Nanobody mutations against an ECF-type sigma factor

The target is an ECF-type sigma factor from Sphingomonadaceae: MNDSHDPALLERLEDALLRLPRIQRDIFLAVRLDALSYGEIAERTGLTKRQVERLFAKALGNFSRNLRDPLRQRWRRWLR

The binder starts as this nanobody, numbered sequentially along the chain: QVQLQESGGGLVQAGGSLRLSCAASGSTFSIYTMGWYRQAPGKEREFVAAIYDDGDTLYRDSVKGRFTISRDNAKNTVYLQMNSLKPEDTAVYYCAASNENFFIGKRYWGQGTQVTVSS

Computed backbone of the complex, before any changes:
Amino acid sequence: MNDSHDPALLERLEDALLRLPRIQRDIFLAVRLDALSYGEIAERTGLTKRQVERLFAKALGNFSRNLRDPLRQRWRRWLR
Amino acid sequence: QVQLQESGGGLVQAGGSLRLSCAASGSTFSIYTMGWYRQAPGKEREFVAAIYDDGDTLYRDSVKGRFTISRDNAKNTVYLQMNSLKPEDTAVYYCAASNENFFIGKRYWGQGTQVTVSS
Repeated sequence: MNDSHDPALLERLEDALLRLPRIQRDIFLAVRLDALSYGEIAERTGLTKRQVERLFAKALGNFSRNLRDPLRQRWRRWLR
Repeated sequence: QVQLQESGGGLVQAGGSLRLSCAASGSTFSIYTMGWYRQAPGKEREFVAAIYDDGDTLYRDSVKGRFTISRDNAKNTVYLQMNSLKPEDTAVYYCAASNENFFIGKRYWGQGTQVTVSS
């Protein structure tokens, strides 16, 4: 994992995380920060492993989009 | 520390409906992610549904379209509307609350309410 000491990169990553819906942010952090496997999450939550995989895939996709387009999500939230 | 009390369980015929309620006390309800779990005899406790403080919801795949979770922050209560009930839905249903990451953190549990669906 990249543990760079670049403040601008850290701010971009934090912004991308904070713009995730809370369900997606929670599972993203469980997998990427706490390093839990899908099986461990399923065991702790009582979800199926397949449902955990789908939730994480959606969170990762939205996280990646937030990294690529830092203004897009904010403009649409403010206009709504 | 939050305390949870379920109600609304009972016996119902297959195809029927029940509405479970869970009243919370002892903590600020509005910040909690609230959920329902169930445990059938001889099986592990399994997730049913959750609702976040922002209203976002998550359902176990097998109950999607049949069950609806909702919350009323003014009454410190979470509900589970269960429609089109099947015998495999028979279980003790537990209310749960979490003020941490839903996928990692500890949950506070109620005492449970029995739901029995007869064929």

All structures and effects described here are computed predictions, assessed at the binding interface, and none is measured.

1. For binding to the target, N to H at position 101 is predicted to be very harmful. In the parent sequence, meaning the best design so far, this CDR3 asparagine rests against the target's helical residue D26 and hydrogen-bonds to its backbone. With histidine, the binder cannot be placed reliably, which suggests that the larger ring cannot reproduce the amide's fit. N101 stays.

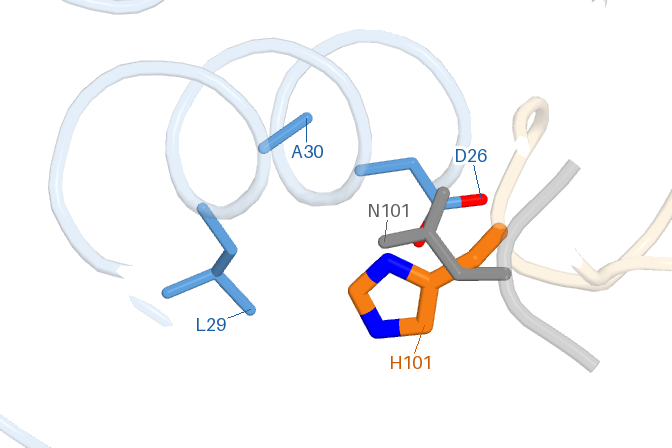
N to H at position 101 near target D26, L29 and A30, with the old side chain gray, the new one orange and target residues blue. In every panel, a dashed line is a polar contact in that particular model; the discussion ignores those that don't recur across predictions.

2. Here's the takeaway for F to I at position 103: predicted binding holds steady. In CDR3, F103 lies across a largely hydrophobic target patch made of I23, D26, I27, I41, T45, L47 and L55. Isoleucine reaches only D26, I27 and T45, and some neighboring contacts shift. A smaller nonpolar side chain apparently suffices, but it offers no gain and is not kept.

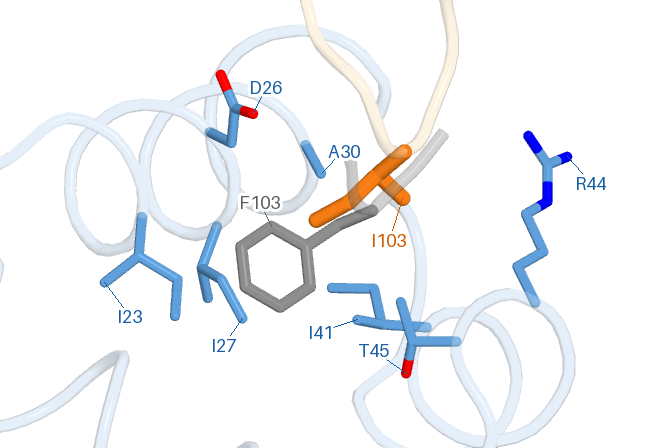
F to I at position 103, with target I23, D26, I27, I41 and T45 among the residues shown.

3. Should F to L at position 102 be adopted, the target is expected to be held about equally tightly. This CDR3 residue hydrogen-bonds to target D26 through its backbone, which leucine does too. Contacts gained elsewhere, including one between binder E46 and target G46, may offset those that binder F103 loses with target I23 and T45. The parent sequence is unchanged.

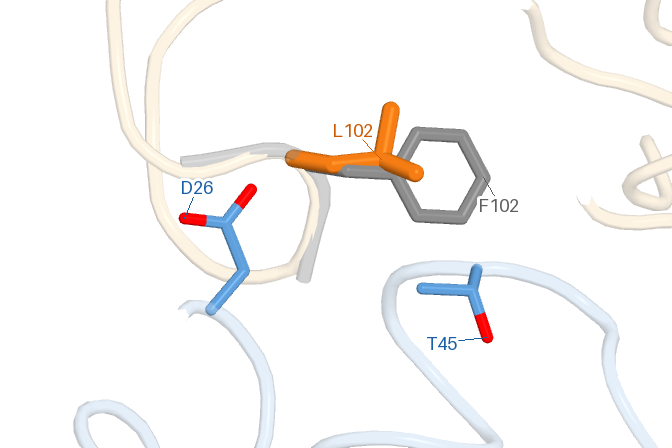
F to L at position 102, with target D26 and T45.

4. For binding to the target, F to G at position 103 is predicted to be severely damaging. Glycine has no side chain to cover the hydrophobic patch around target I27, I41 and L47, and the mutant has no dependable bound arrangement. That coverage likely anchors the loop, and F103 remains.

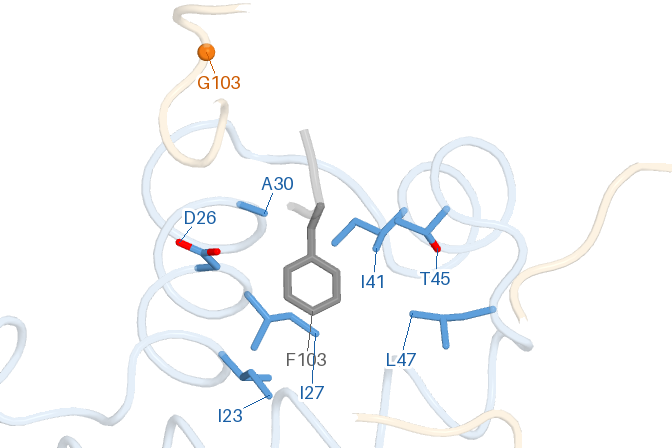
F to G at position 103, overlaid on the parent's pose, with target residues including I23, I27, I41 and L47.

5. The takeaway for L to V at position 58 is that predicted binding deteriorates. In CDR2, leucine reaches target L47 and L55, whereas the shorter valine meets target I23 instead. Binder F103 also loses touch with target L55, and binder R60 loses its hydrogen bond to the target's G46 backbone. Leucine's length seems to hold this hydrophobic cluster together, and it stays.

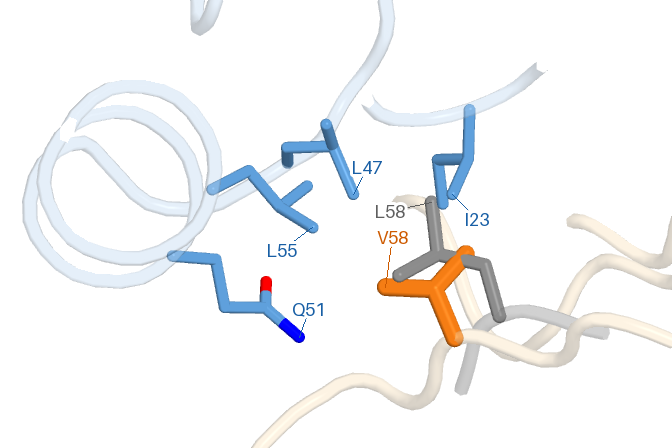
L to V at position 58, with target I23, L47, Q51 and L55.

6. With E to G at position 100, the target is predicted to be held more tightly. The CDR3 glutamate has no lasting target contact, and glycine only grazes target R22 and D26, so new contacts explain little. One possibility is that removing a negative charge eases repulsion from the acidic D26. This mutant becomes the parent sequence.

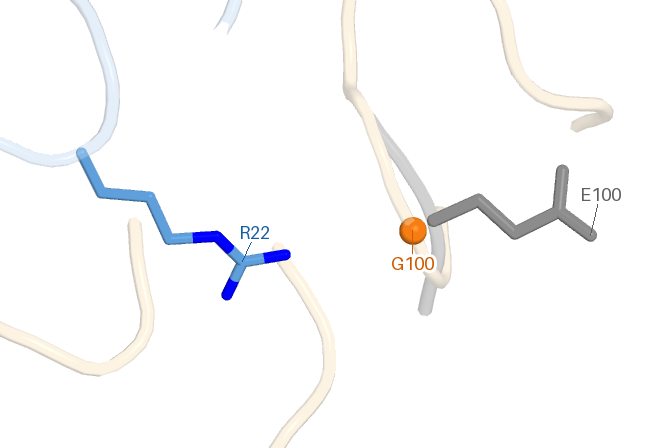
E to G at position 100, with target R22.

7. For binding to the target, F to Y at position 103 is computed to be very harmful. Tyrosine adds only a hydroxyl to the ring that covers the target's hydrophobic patch, yet no trustworthy complex emerges. The site probably lacks either room or a hydrogen-bond partner for that polar group. The mutation is dropped.

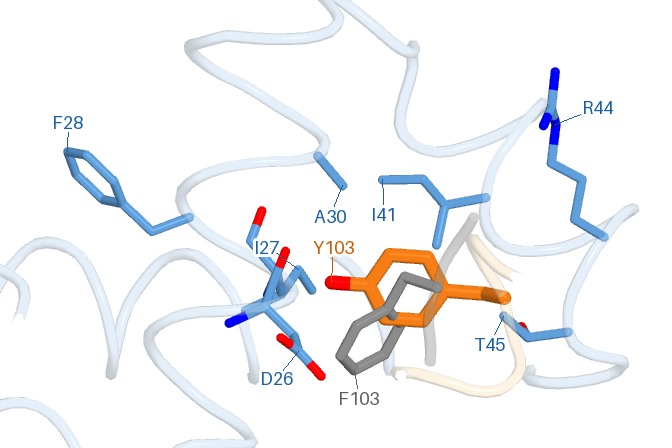
F to Y at position 103, overlaid on the parent's pose, with target residues including I27, F28, A30 and I41.

8. Here's the takeaway for N to S at position 101: modelled binding deteriorates sharply. Serine still hydrogen-bonds to target D26, but lacks asparagine's bond to that residue's backbone and its close fit against it. Binder F103 also loses target I23 and L47, although binder I104 gains target L36. The exact geometry of the hydrogen bond appears to matter for seating CDR3, and N101 is retained.

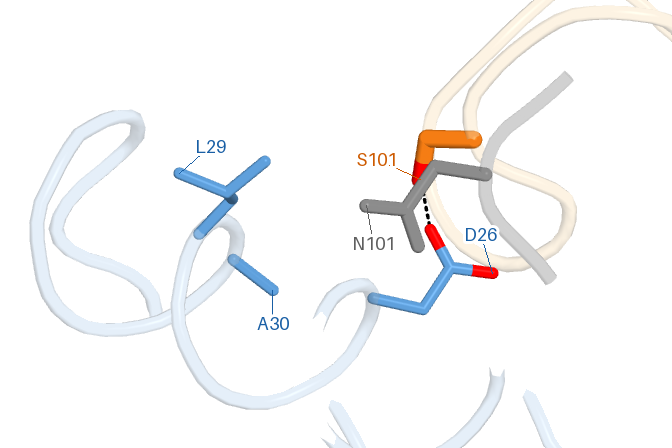
N to S at position 101, with target D26, L29 and A30.

9. Should F to T at position 103 be adopted, the target is expected to be held far more weakly. Phenylalanine's broad contact gives way to a binder whose placement is uncertain. Threonine is branched like the tolerated isoleucine but is smaller and polar, which points to a need for nonpolar bulk. The parent sequence keeps F103.

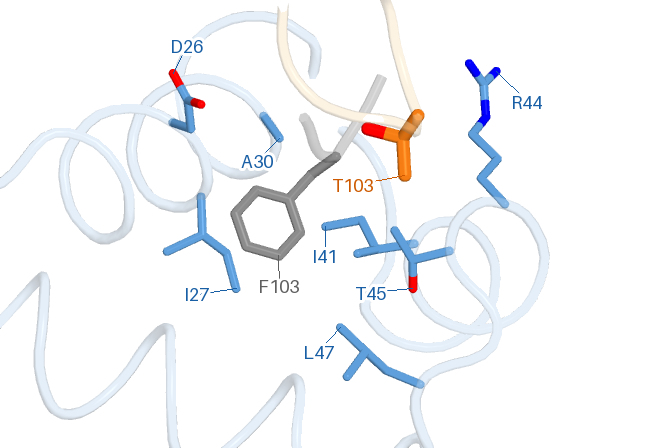
F to T at position 103, overlaid on the parent's pose, with target residues including I27, I41, T45 and L47.

10. For binding to the target, D to G at position 54 is predicted to be inconsequential. This CDR2 aspartate only brushes target R22, whose salt bridge comes from neighboring binder D53. Glycine gives up that marginal contact, while binder Y37 gains a hydrogen bond to the target's T45 backbone without evident benefit. The mutation is not carried forward.

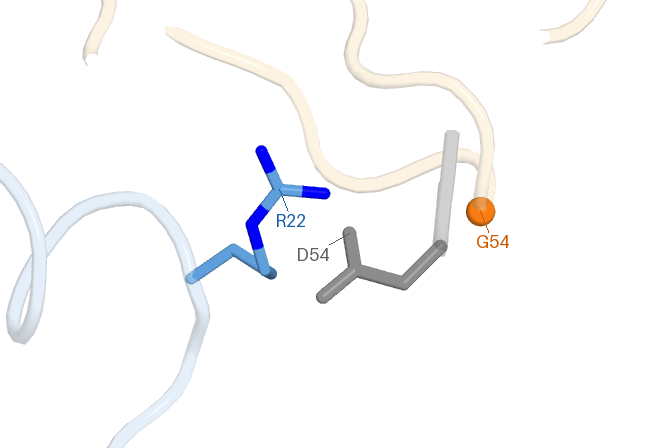
D to G at position 54, with target R22.

11. The takeaway for R to S at position 107 is that predicted binding holds steady. The CDR3 arginine hydrogen-bonds to the backbone of target R44, while serine makes no consistent contact. The bond may be worth little, or its value may be cancelled by bringing positive charges together. The parent sequence stays as it is.

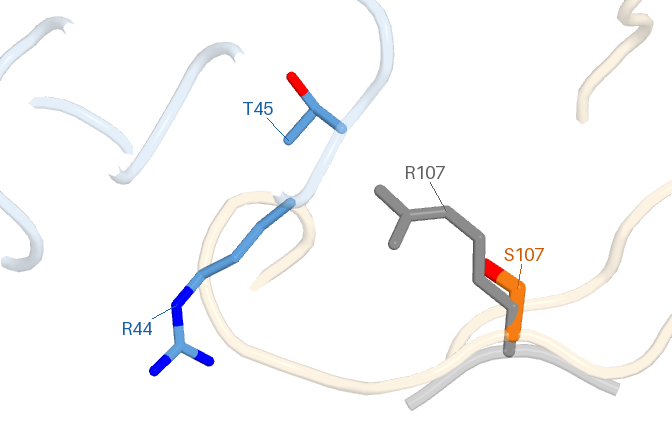
R to S at position 107, with target R44 and T45.

12. With F to Y at position 102, the target is predicted to be held more weakly. The backbone hydrogen bond to target D26 survives, and binder L58 even gains contact with target I23, so the contacts do not explain the decline. Since leucine is tolerated at position 102, the added hydroxyl may be responsible. F102 remains.

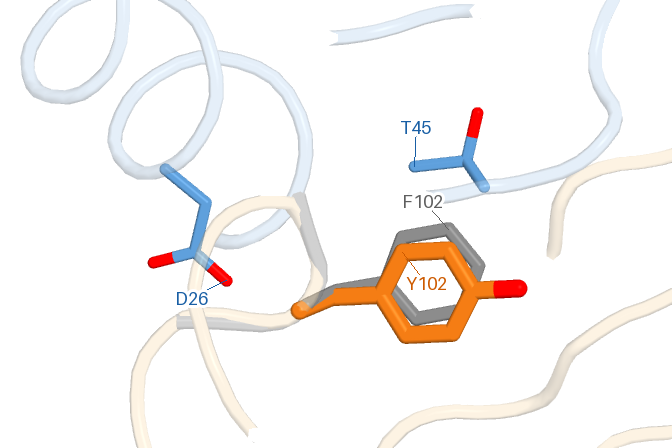
F to Y at position 102, with target D26 and T45.

13. For binding to the target, L to V at position 58, now in a parent sequence carrying G100, is again predicted to be harmful. Valine once more trades target L47 and L55 for I23, this time with no losses elsewhere. That strengthens the inference that leucine's own reach matters, and L58 is kept.

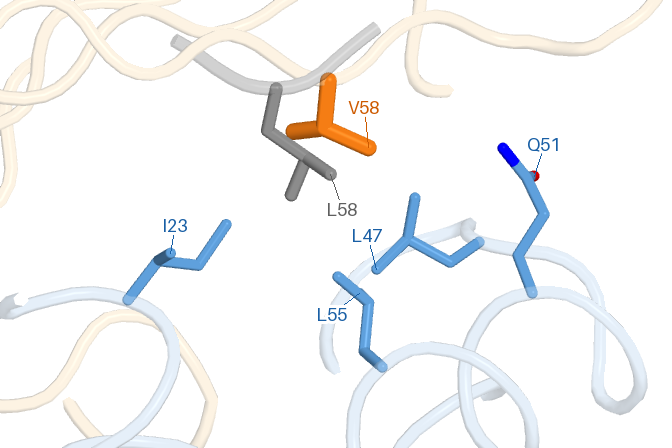
L to V at position 58, shown beside target I23, L47, Q51 and L55.

14. Here's the takeaway for G to F at position 100: computed binding stays about level. Glycine skims target R22 and D26, and phenylalanine skims only D26, while binder Y37 gains a bond to the target's T45 backbone. Because such different neutral residues fare alike, the earlier gain more likely reflects losing glutamate than acquiring glycine's flexibility. G100 stays.

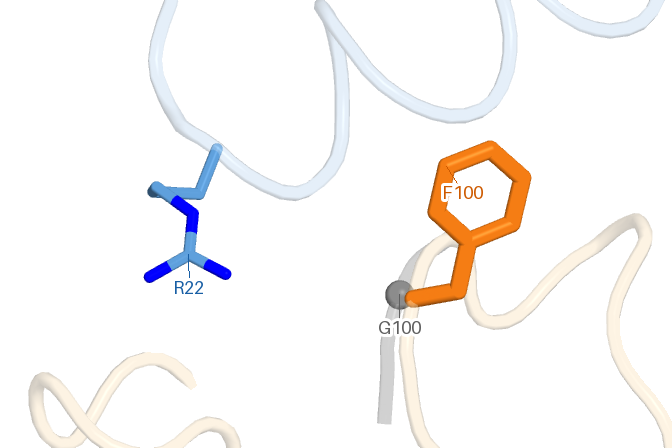
G to F at position 100, with target R22.

15. Should I to Y at position 31 be adopted, the target is expected to be held about as tightly as before. Neither side chain at this CDR1 position engages the target consistently. The bond from binder Y37 to the target's T45 backbone appears again, still without a clear benefit. The mutation is set aside.

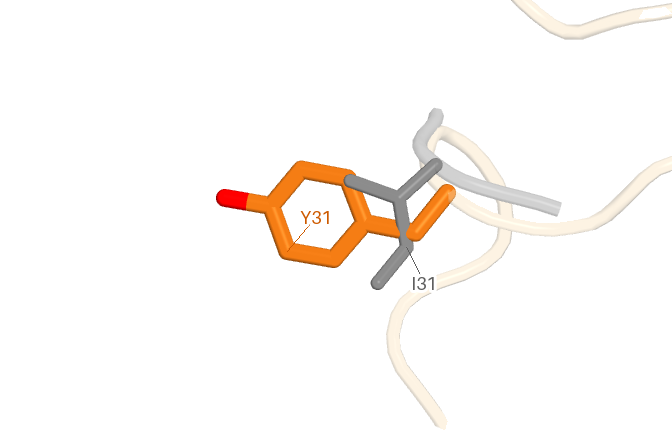
I to Y at position 31, with no target residue close enough to show.

16. For binding to the target, S to T at position 98 is predicted to be beneficial. Neither residue, near the base of CDR3, makes a stable target contact, so the interface offers no direct explanation. Threonine's extra methyl group might help support the loop in its bound shape. This mutant becomes the parent sequence, with G100 retained.

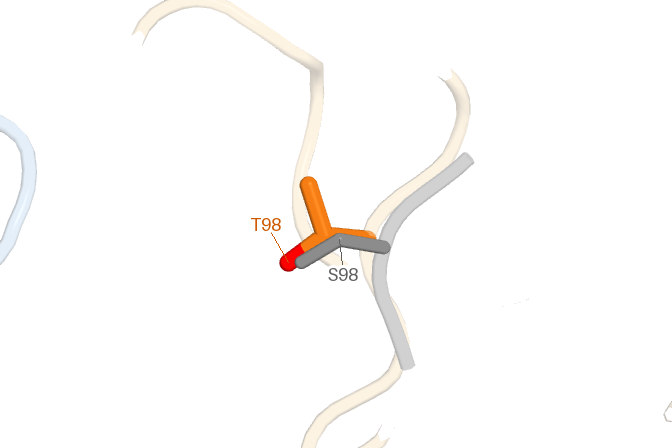
S to T at position 98, with no target residue near enough to draw.

17. The takeaway for R to Y at position 107 is that predicted binding improves. Arginine's bond to the target's R44 backbone gives way to light contact with target R44 and T45. Binder framework residue Y37 now both leans on T45 and hydrogen-bonds to its backbone, while binder F103 loses T45 and binder F47 loses its backbone bond with target G46. Removing the charge with serine does not help, nor does the Y37 bond in other mutants, so the aromatic ring may act by improving the fit around T45. Y107 joins the parent sequence.

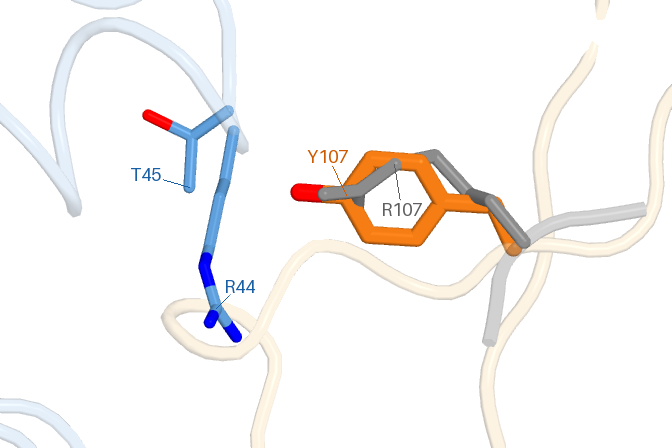
R to Y at position 107, with target R44 and T45.

18. With I to S at position 104, the target is predicted to be held more weakly. This CDR3 isoleucine sits against target D34 and bonds through its own backbone to target R44. Serine keeps both contacts and adds a hydrogen bond to D34. Elsewhere, binder D61 gains target Q51, and binder F103 replaces Y37 against target T45. These contacts do not readily explain the loss, though a new polar bond may fail to repay the missing nonpolar bulk. I104 stays.

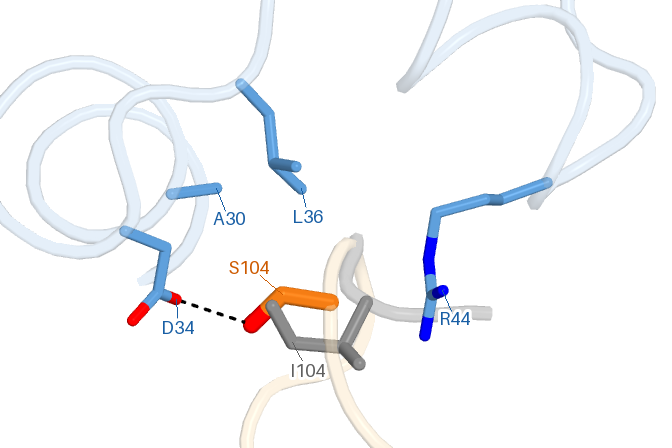
I to S at position 104, with target A30, D34, L36 and R44.

19. For binding to the target, G to R at position 105 is predicted to be very harmful. The CDR3 glycine lies just within reach of target R44 and T45, whereas arginine finds no steady partner, although binder F103 regains T45. The contacts leave the size of the loss unexplained. A long, positive side chain may distort the loop or be repelled by target R44. G105 is retained.

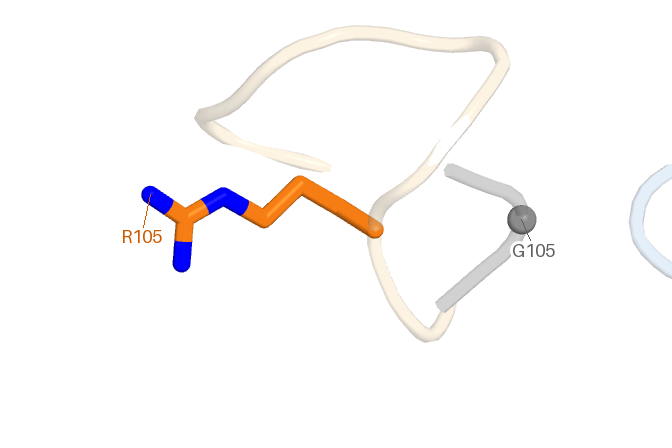
G to R at position 105, with the parent overlaid on the mutant's pose and no target residue close enough to show.

The best design overall combines S to T at position 98, E to G at position 100 and R to Y at position 107. Its interface is modelled with confidence, and it is predicted to bind far better than the starting nanobody.

Its sequence is: QVQLQESGGGLVQAGGSLRLSCAASGSTFSIYTMGWYRQAPGKEREFVAAIYDDGDTLYRDSVKGRFTISRDNAKNTVYLQMNSLKPEDTAVYYCAATNGNFFIGKYYWGQGTQVTVSS

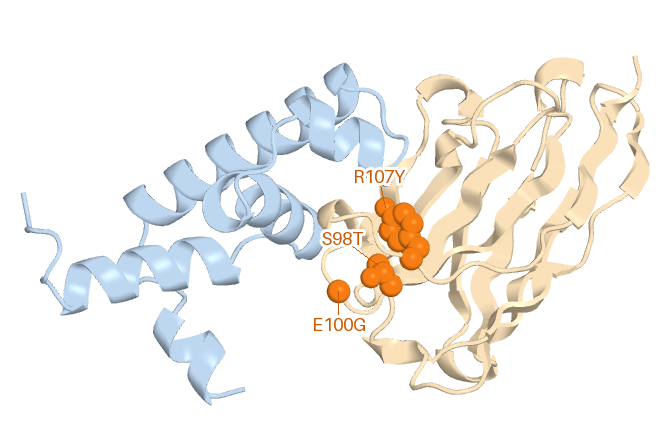
The whole final complex, with the target pale blue, the binder pale orange and the side chains that differ from the start as orange spheres.

The predictions favor a binder that covers the target's hydrophobic surface around I23, I27, I41, L47 and L55. That calls for phenylalanine or isoleucine at binder position 103 and the reach of leucine at 58. Beside this patch, target D26 is engaged by binder N101, Y52 and the backbone of residue 102, with asparagine strongly preferred at 101 and nonpolar side chains preferred at 102 and 104. Salt bridges from binder D53 to target R22 and from binder D61 to target R54 persist, although no mutant tests them.

Around this core, the predictions favor threonine at binder position 98, a neutral residue at 100, glycine at 105 and tyrosine at 107, while positions 31 and 54 tolerate the changes tried. They argue against glycine at 103, hydroxyl-bearing side chains at 102 through 104, histidine or serine at 101, valine at 58 and arginine at 105.